Interviewer: The target is a PucR family transcriptional regulator from Streptomyces, possibly just one domain: MTDASTDPRVGALLELTQGLLTRYTELASSVAGQLPGPVRAELVDHVQTVAQEARDRYAEIAAMPYQSAADRIEDYARQPGIDDAQRRILRGAVRVARGEQL

The starting antibody Fv is: VH: QVQLVQSGAEVRKPGASVTVSCKTSGYTFTKYHIVWVRQAPGQGLEWMGVINPKLGKTYFAQKFKGRVTLTRDTSTSTVFMELSSLRSDDTAIYYCARYDFNINSEDLLLGADFWGQGTLVTVSS VL: DIVMTQSPLSLPVTPGEAASISCRSSQSVATKLGFNLLDWYLQKPGQSPQLLIYLASNRFTGVPHRFSGSGSGTEFTLKISRVEAEDVGVYYCMQLYGEDTFGQGTKVEIK

Folding the sequences together gives this model.
């Protein structure tokens, strides 16, 4: 069983989220030195809160069980009663589902 | 690697102005603030002000507001500190330092991580 | 302005012994989430200051592990577990919560 981080759609959203967080922290860092100290202190806390929330959500999503169509086909192909000819066909289907050339 | 190299010692009379330069190398000039700190003979460190080299924005300690000007030249990666209306108690070593305000969640760092060698400014009649 | 008060101002130490320097602020320099906006710097004789500790307890790159920082809010301590000859100099705390201010400095000397 793979986790949700192997889903291409989930992976793309996680990548986008990390990119936005990085740009936010870069902006915050780029202006922090010219801010009044108490405002800078609030900015530090805000960035850390957002980053911690993002890490928590990432960990929750990454730990979710996920089984791709290719993984389900592979599991089926390992069952008793599947002969060598059937298994060969199913391996071909797995390669197509993973985007491999035929 | 990271270097901040300051201009040489200066001697001035009261009422004059002085400019100290701080040439940086070994990092992206516009990504870090530059702070100025001075130290009178036998005394401790005194924070003067900061410049954001990308935007040219500045912030000064109240004591120096109106007498200190910070500017930069991005083409030479250099910051300039001008102190005007000099008095004898402005005699000090003046330092520039790279101020890292990295508030990235994984690399949180707030501090002056690299310093210039210092510039002695002497104000005497 | 936030006033930073160091003690002692002079600290003679036998090589190999521990040293402890105190820094007290006139008001808390911690953020609401507890990030202590306090640095420690060392100025060796004839040299520019150098960053030792940031955020009260984090060692800057290349700083020996014999240096450690602790404390929160208004009271902070820098410890040197085994003082070496190269540790001689003046130690400054600095707060970054308000308009940046330094402590008076603590001169560490080898006996």
């Amino acid at each position: 069983m793979t986790d949700a981080s192997t889903d291409p759609r989930v992976g793309a959203l996680l990548e986008l989220t990390q990119g936005l967080l990085t740009r936010y922290t870069e902006l915050a860092s780029s202006v922090a030195g010219q801010l009044p100290g108490p405002v800078r202190a609030e900015l530090v806390d805000h960035v850390q809160t957002v980053a911690q929330e993002a890490r928590d959500r990432y960990a929750e999503i990454a730990a979710m069980p996920y089984q791709s169509a290719a993984d389900r086909i592979e599991d089926y192909a390992r069952q008793p009663g599947i002969d060598d000819a059937q298994r060969r066909i199913l391996r071909g289907a797995v390669r197509v589902a993973r985007g491999e050339q035929l | 690697q990271v270097q901040l190299v300051q201009s040489g010692a200066e001697v001035r009379k009261p009422g004059a102005s002085v400019t100290v330069s701080c040439k940086t190398s070994g990092y992206t000039f516009t990504k870090y603030h530059i702070v100025w700190v001075r130290q009178a003979p036998g005394q401790g460190l005194e924070w003067m002000g900061v410049i954001n080299p990308k935007l040219g924005k500045t912030y000064f300690a109240q004591k120096f507001k109106g007498r200190v000007t910070l500017t930069r030249d991005t083409s030479t990666s250099t910051v300039f500190m001008e102190l005007s209306s000099l008095r004898s108690d402005d005699t000090a070593i003046y330092y520039c330092a790279r101020y890292d305000f990295n508030i990235n969640s994984e690399d949180l760092l707030l501090g002056a991580d690299f310093w210039g060698q210092g510039t002695l400014v002497t104000v005497s009649s | 302005d936030i006033v930073m008060t160091q003690s002692p101002l002079s600290l003679p130490v036998t090589p190999g012994e521990a040293a402890s320097i105190s820094c007290r602020s006139s008001q808390s320099v911690a953020t609401k989430l507890g990030f202590n906006l306090l640095d420690w710097y060392l100025q060796k004789p004839g040299q520019s200051p150098q960053l030792l500790i940031y955020l009260a307890s984090n060692r800057f790159t290349g700083v020996p592990h014999r240096f450690s920082g602790s404390g929160s809010g208004t009271e902070f301590t820098l410890k040197i577990s085994r003082v070496e000859a190269e540790d001689v100099g003046v130690y400054y705390c600095m707060q970054l919560y308000g308009e940046d201010t330094f402590g008076q400095g603590t001169k560490v000397e080898i006996k």

Where do they meet?

Designer: On a mostly helical surface between target Thr25 and Arg55. VH covers Ala28 to Gln34 and the hydrophobic Leu43, Val44 and Val47, while VL meets Arg40, Ala41 and Asp45. Numbering is sequential along each chain; antibody residues carry VH or VL, and the rest are the target's. All structures and outcomes here are computed, not measured.

Interviewer: The first candidate has VH His33 to Ile and VH Phe101 to Gln. Is the predicted effect on affinity positive, negative or null?

Designer: Strongly negative, with no reliable pose. In the parent sequence, VH His33 hydrogen-bonds to the Gly33 backbone, which isoleucine's side chain cannot do, and VH Phe101 lies against Ala32, Gly33 and Arg40. Either mutation could be responsible.

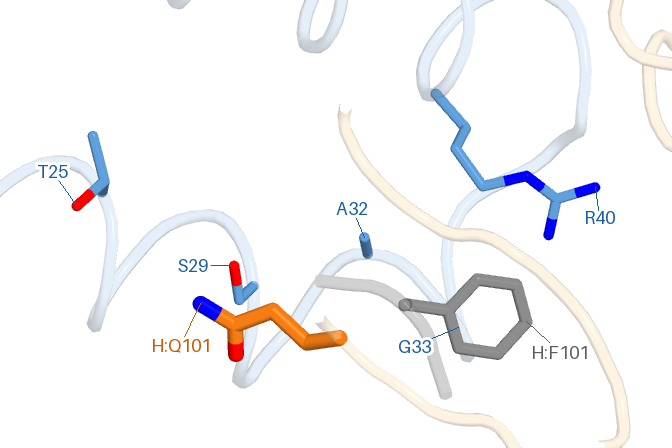
VH Phe101 to Gln, overlaid on the earlier pose near Ala32, Gly33 and Arg40, with the old side chain gray, the new orange and target residues blue. In every panel, a dashed line is a polar contact in that particular model; the discussion ignores those that don't recur across predictions.

Interviewer: Do VH Phe101 to His and VH Ile103 to Val help or harm predicted binding?

Designer: Neither, really, so the parent sequence stays. VH His101 gives up Arg40 but hydrogen-bonds to the Ser29 backbone, and VH Val103 trades Leu43 and Val47 for Val44. New contacts around Ser30 and Gly33 may offset the losses.

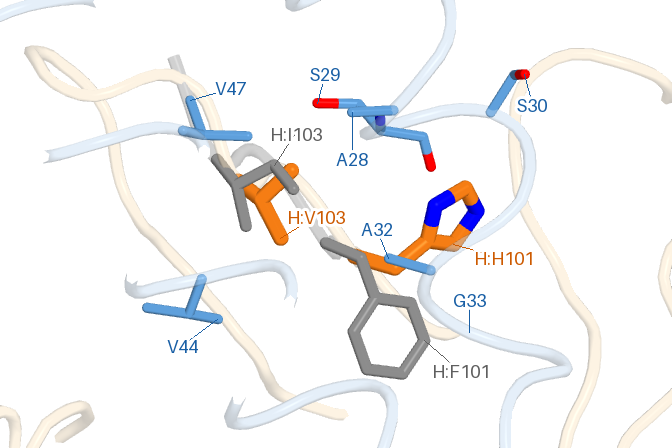
VH Phe101 to His and VH Ile103 to Val, with Ser29, Gly33 and Val44.

Interviewer: How would you classify VH Ile103 to Leu with VL Leu33 to Lys?

Designer: Affinity-enhancing, by prediction, and both carry forward. VH Leu103 keeps Ala28, Ser29, Leu43 and Val47 and adds a backbone hydrogen bond to Gln48, while VH Leu108 shifts from Val44 to Gln48. VL Lys33 meets Asp45 as before, though its charge may suit that acid.

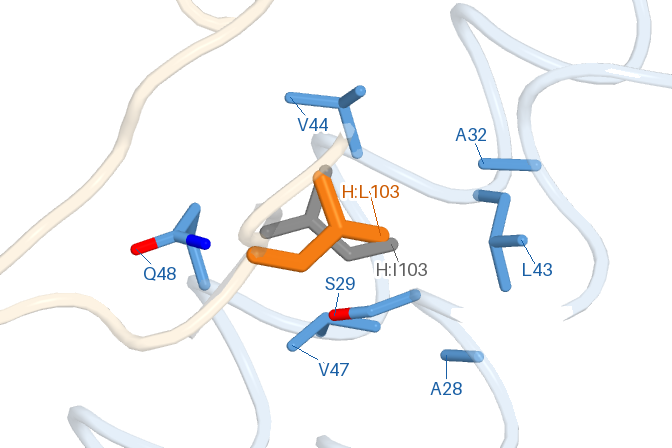
VH Ile103 to Leu, with Leu43, Val47 and Gln48.

Interviewer: How do VH His33 to Asn and VL Lys32 to Arg alter the modelled interaction?

Designer: They leave it about the same, and neither is kept. VH Asn33 only brushes the target, losing histidine's hydrogen bonds to the Gly33 and Gln34 backbone. VL Arg32 gains a salt bridge with Glu42, which may compensate.

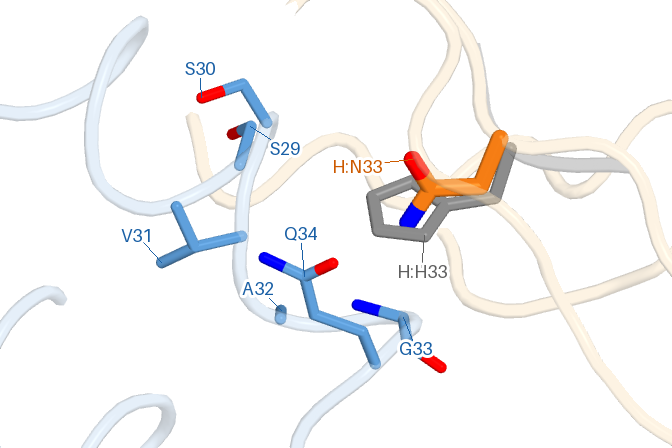
VH His33 to Asn, with Ser30, Gly33 and Gln34.

Interviewer: Which is predicted to bind more tightly, the parent sequence or a candidate with VH Tyr59 to Leu and VL Leu37 to Asp?

Designer: The parent sequence. VH Tyr59 rests on Pro36 and VL Leu37 on Ala41, and both replacements barely reach those partners. Proline often favors an aromatic neighbor, and aspartate is a poor match for alanine's methyl group.

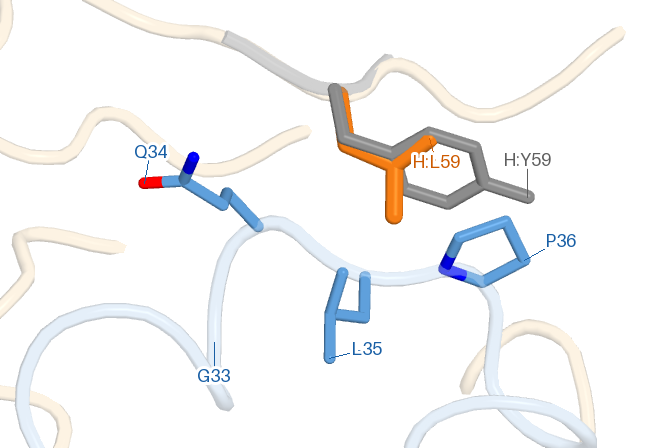
VH Tyr59 to Leu, with Leu35 and Pro36.

Interviewer: True or false: VH Leu103 to Phe with VL Leu96 to Ala changes predicted binding very little.

Designer: False; it deteriorates. VH Phe103 moves toward Thr25 and Val44, losing Ala28, Ser29, Leu43 and Gln48, and VH Ser105 loses its hydrogen bond to Arg55. The ring may be too bulky. VL Ala96 keeps the backbone bond to Arg40, but could still contribute.

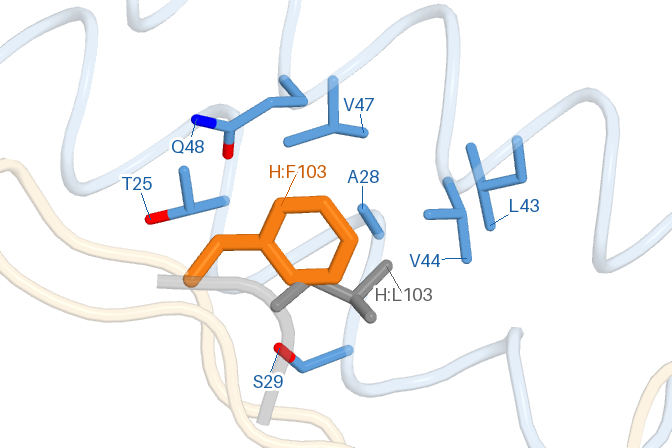
VH Leu103 to Phe, with Thr25, Val44 and Val47.

Interviewer: What is the expected effect of VH Leu108 to His, VL Lys33 to Tyr, VL Phe35 to Leu and VL Gly98 to Glu?

Designer: Strongly negative, with no dependable pose. The first three disturb contacts along Val44, Asp45 and Gln48, and the last puts a charge near Gly37, Pro38 and Arg40. No single cause stands out.

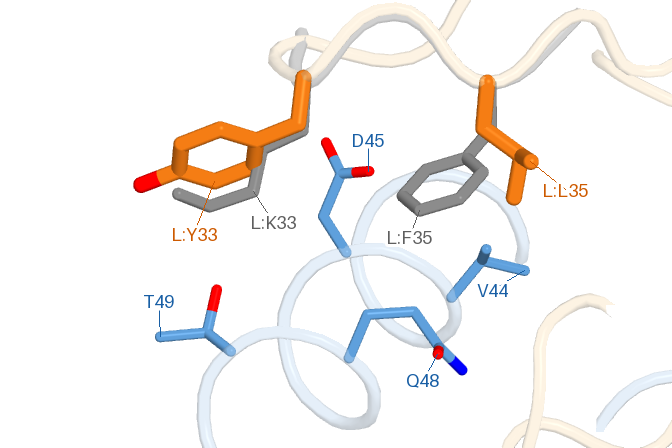
VL Lys33 to Tyr and VL Phe35 to Leu, overlaid on the earlier pose near Val44, Asp45 and Gln48.

Interviewer: Tell me plainly whether VH Asn102 to Asp with VL Leu96 to Ser helps or harms.

Designer: It harms predicted binding greatly, leaving the pose uncertain. VH Asn102 only grazes Ser29, and VL Leu96 bonds to Arg40 through its backbone, so the contacts don't explain this. Perhaps these side chains support the loops' shapes.

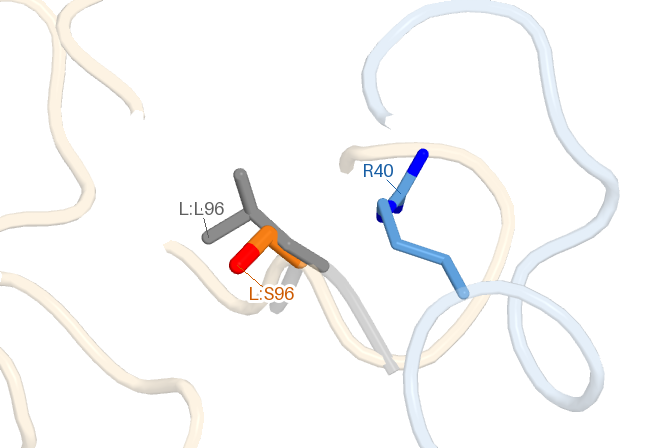
VL Leu96 to Ser, with Arg40.

Interviewer: Is VH Leu108 to Asn with VL Gly98 to Lys affinity-enhancing, affinity-reducing or neutral?

Designer: Sharply affinity-reducing in the model, which finds no convincing pose. The candidate removes a leucine lying against Gln48 and brings a positive charge near Arg40. Lost packing or repulsion could account for it.

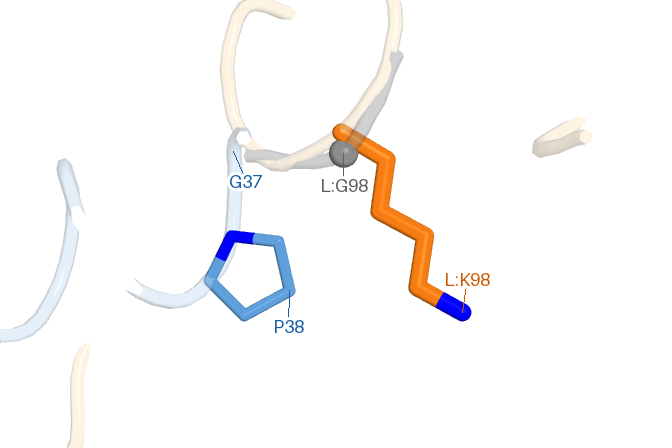
VL Gly98 to Lys, with Gly37 and Pro38.

Interviewer: What do VH Ser105 to Val and VL Leu96 to Asn do to the interaction?

Designer: It is predicted to diminish. VH Val105 touches Gln48, Ala51 and Arg55, but lacks serine's hydroxyl for bonding to Arg55. VL Asn96 retains the backbone bond to Arg40. Either the missing hydroxyl or the missing leucine may be costly.

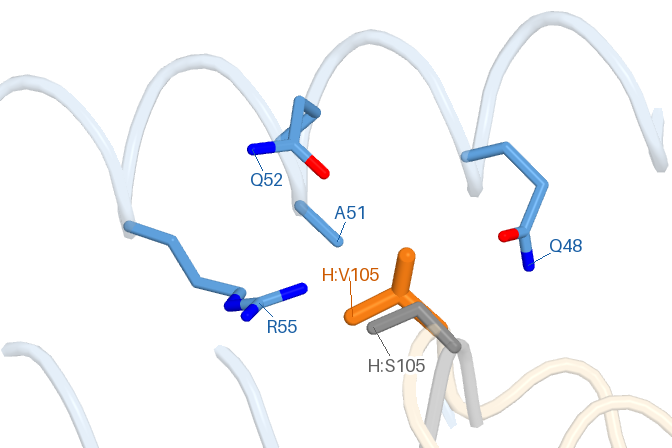
VH Ser105 to Val, with Gln48, Ala51 and Arg55.

Interviewer: Compare VH Phe101 to Glu plus VL Lys33 to Tyr with the parent sequence. Which binds more tightly?

Designer: The parent sequence, by prediction. VH Glu101 hydrogen-bonds to the Gly33 backbone but loses the ring's packing on Gly33 and Arg40, and forms no salt bridge. VL Tyr33 keeps the Asp45 contacts without lysine's complementary charge.

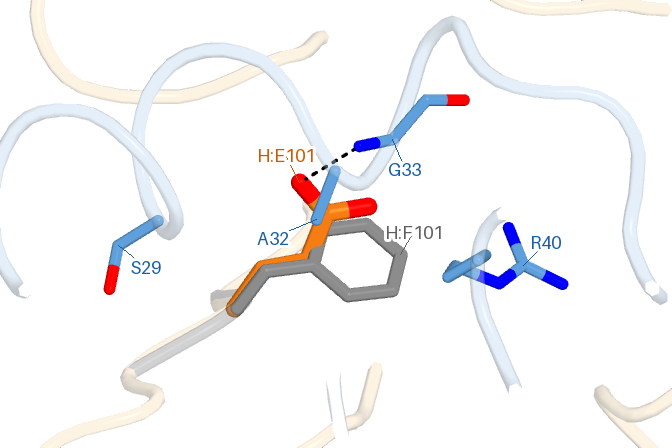
VH Phe101 to Glu, with Ala32, Gly33 and Arg40.

Interviewer: True or false: VH Lys57 to Gln with VH Leu103 to Ser makes little difference.

Designer: False; predicted binding deteriorates severely, without a trustworthy pose. Serine is probably too small and polar to replace leucine among Ala28, Leu43 and Val47, though VH Lys57's contact with Gln34 may also matter.

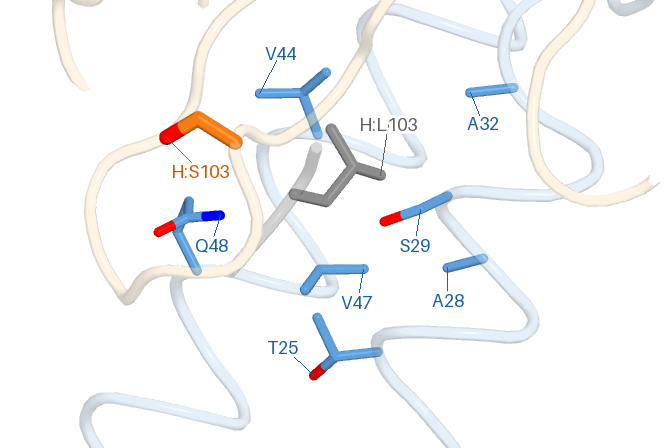
VH Leu103 to Ser, overlaid on the earlier pose near Ala28 and Val47.

Interviewer: Is the predicted effect of VH Leu55 to Phe with VL Tyr97 to Arg positive, negative or null?

Designer: Positive, and both join the parent sequence. The contacts hardly explain why: VH Phe55 adds a light touch on Val31 to that on Gln34, and VL Arg97 lies against Ala41 as tyrosine does.

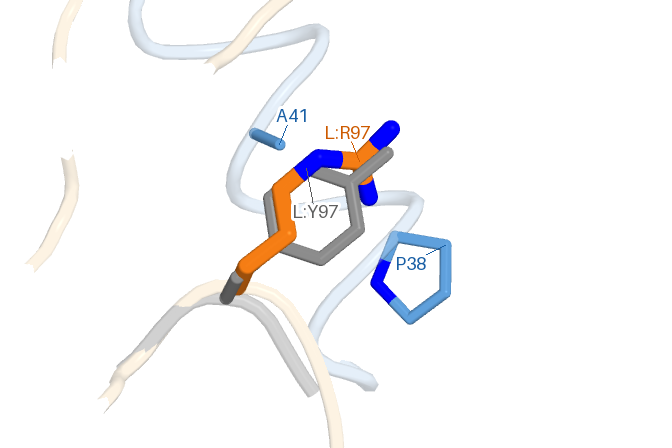
VL Tyr97 to Arg, with Pro38 and Ala41.

Interviewer: Do VH Asn104 to Gly and VL Lys32 to Ser help or harm?

Designer: They harm predicted binding. VH Gly104 gains a backbone bond to Gln48, though glycine may loosen the loop. VL Ser32 keeps the backbone bond to Asp45 but loses the salt bridge with Glu42 that lysine makes in this parent sequence.

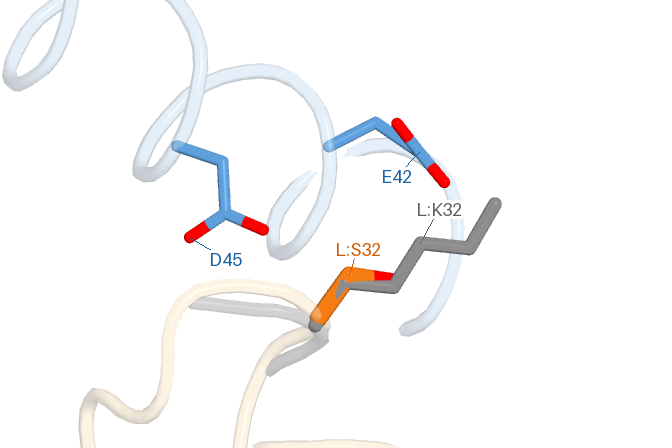
VL Lys32 to Ser, with Glu42 and Asp45.

Interviewer: Classify a candidate with VH His33 to Asn, VH Tyr59 to Phe, VH Phe101 to Ile and VH Ala112 to Phe.

Designer: Predicted affinity-enhancing, and all four carry forward. VH Asn33 hydrogen-bonds to the Ser30 backbone in place of histidine's bonds to Gly33 and Gln34. VH Phe59 keeps Pro36, and VH Phe112 makes no lasting target contact. VH Ile101 covers just Ser29 and Ala32, while VH Val50 and VH Tyr99 reach Gly33, the tyrosine also hydrogen-bonding to Arg40. Smaller side chains may let those neighbors approach, but no mutation can take sole credit.

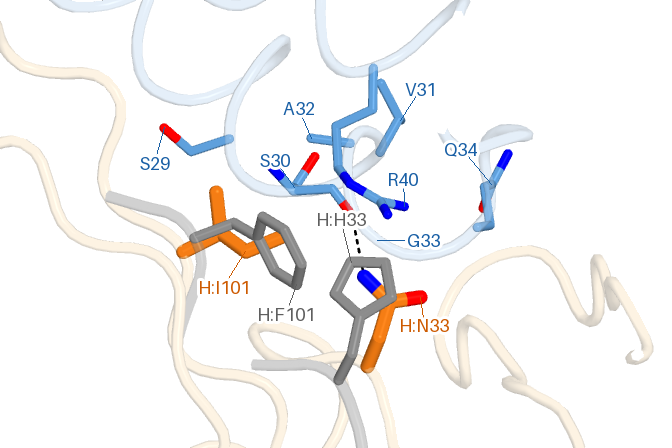
VH His33 to Asn and VH Phe101 to Ile, with Ser29, Ser30, Ala32 and Gly33.

Interviewer: How do VH Tyr99 to Phe and VL Phe35 to Asn alter the modelled interaction?

Designer: They leave it essentially unaltered, and neither is kept. VH Phe99 replaces the Arg40 hydrogen bond with packing. VL Asn35 keeps Val44 and hydrogen-bonds to Asp45 and Gln48. Gln48 loses VH Leu103 and VH Leu108 but gains VH Ser105 and VL Lys33, apparently an even exchange.

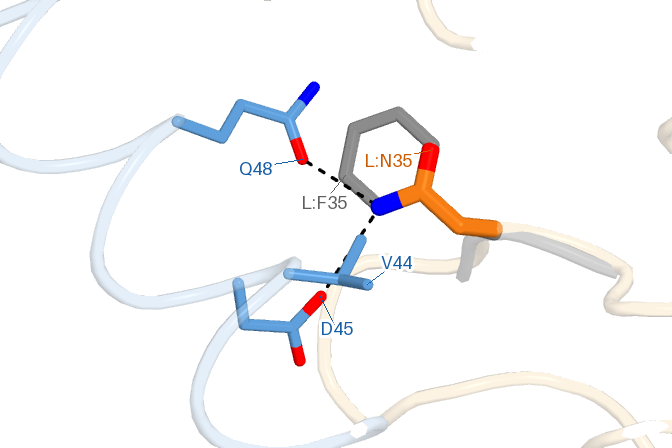
VL Phe35 to Asn, with Val44, Asp45 and Gln48.

Interviewer: Which should bind more tightly, the parent sequence or VH Tyr99 to Phe with VL Gly98 to Leu?

Designer: Neither; they look equivalent in the prediction, so the parent sequence stands. VH Phe99 again lies against Gly33 and Arg40, suggesting the hydroxyl is dispensable. VL Leu98 reaches Pro38, so that position evidently has room for a side chain.

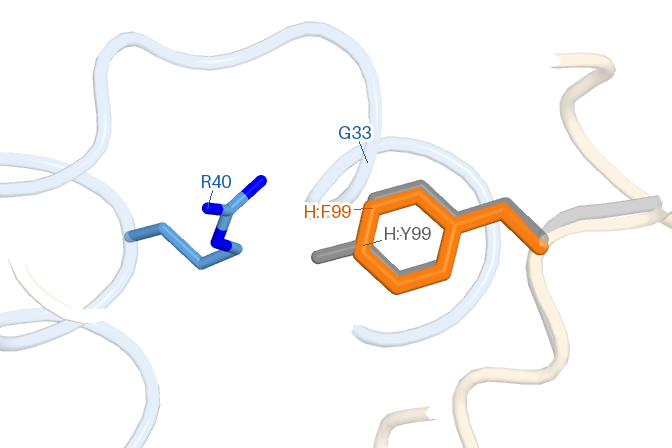
VH Tyr99 to Phe, with Gly33 and Arg40.

Interviewer: True or false: VH Asn33 to Trp, VH Leu103 to Thr, VL Lys32 to Val and VL Leu96 to Met together change little.

Designer: False; predicted binding falls steeply, and no credible pose emerges. Tryptophan may crowd Ser30 and Gly33, and threonine brings a hydroxyl to leucine's hydrophobic patch. Both VL positions bond through their backbones, leaving their part unclear.

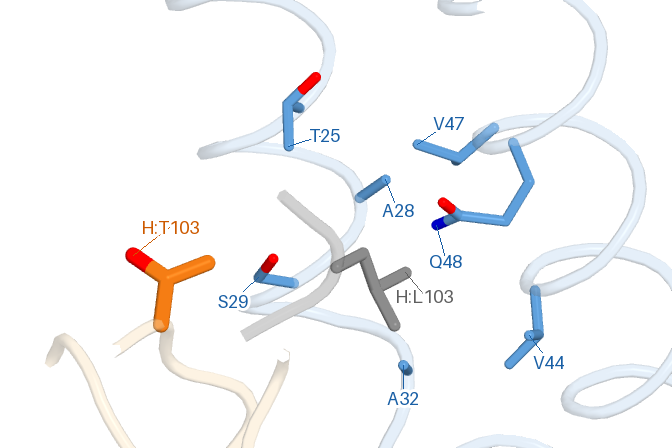
VH Leu103 to Thr, overlaid on the earlier pose near Ala28, Val44 and Val47.

Interviewer: Which design comes out best?

Designer: The one carrying VH Asn33, Phe55, Phe59, Ile101, Leu103 and Phe112, with VL Lys33 and Arg97. It is predicted to bind far better than the start, with moderate confidence in the interface: VH: QVQLVQSGAEVRKPGASVTVSCKTSGYTFTKYNIVWVRQAPGQGLEWMGVINPKFGKTFFAQKFKGRVTLTRDTSTSTVFMELSSLRSDDTAIYYCARYDINLNSEDLLLGFDFWGQGTLVTVSS VL: DIVMTQSPLSLPVTPGEAASISCRSSQSVATKKGFNLLDWYLQKPGQSPQLLIYLASNRFTGVPHRFSGSGSGTEFTLKISRVEAEDVGVYYCMQLRGEDTFGQGTKVEIK

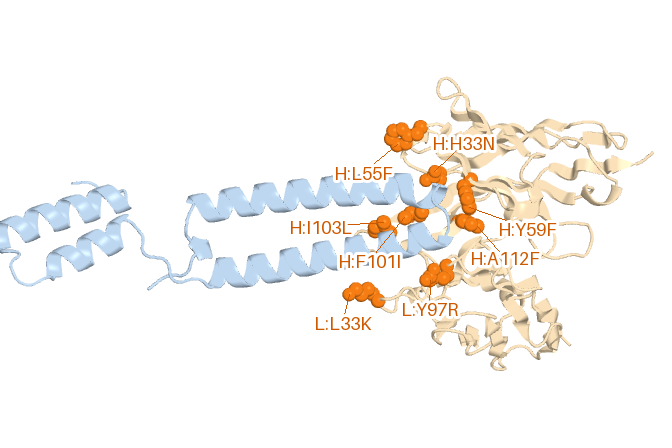
The final complex, target pale blue and binder pale orange, with side chains that differ from the start as orange spheres.

Interviewer: What does this target want from a binder?

Designer: Mutations come in groups here, so individual preferences are inferences. The predictions favor a medium aliphatic side chain at VH 103, against Ala28, Leu43 and Val47, and leucine at VH 108 by Val44 and Gln48. Along Ser29 to Gln34, they favor compact VH Asn33 with VH Ile101, plus the hydrogen bonds of VH Asn52. Aromatic rings suit VH 59 on Pro36 and VH 99 by Gly33 and Arg40.

On the polar side, they favor VH Ser105 for Arg55, VL Asp100 for Arg40, and VL Thr31 followed by positive residues at VL 32 and 33, near Glu42 and Asp45. VL Leu37 on Ala41 and VL Leu96 look worth keeping.

The predictions argue against serine, threonine or phenylalanine at VH 103, glutamate or glutamine at VH 101, isoleucine or tryptophan at VH 33, polar replacements at VH 108, and either charge at VL 98.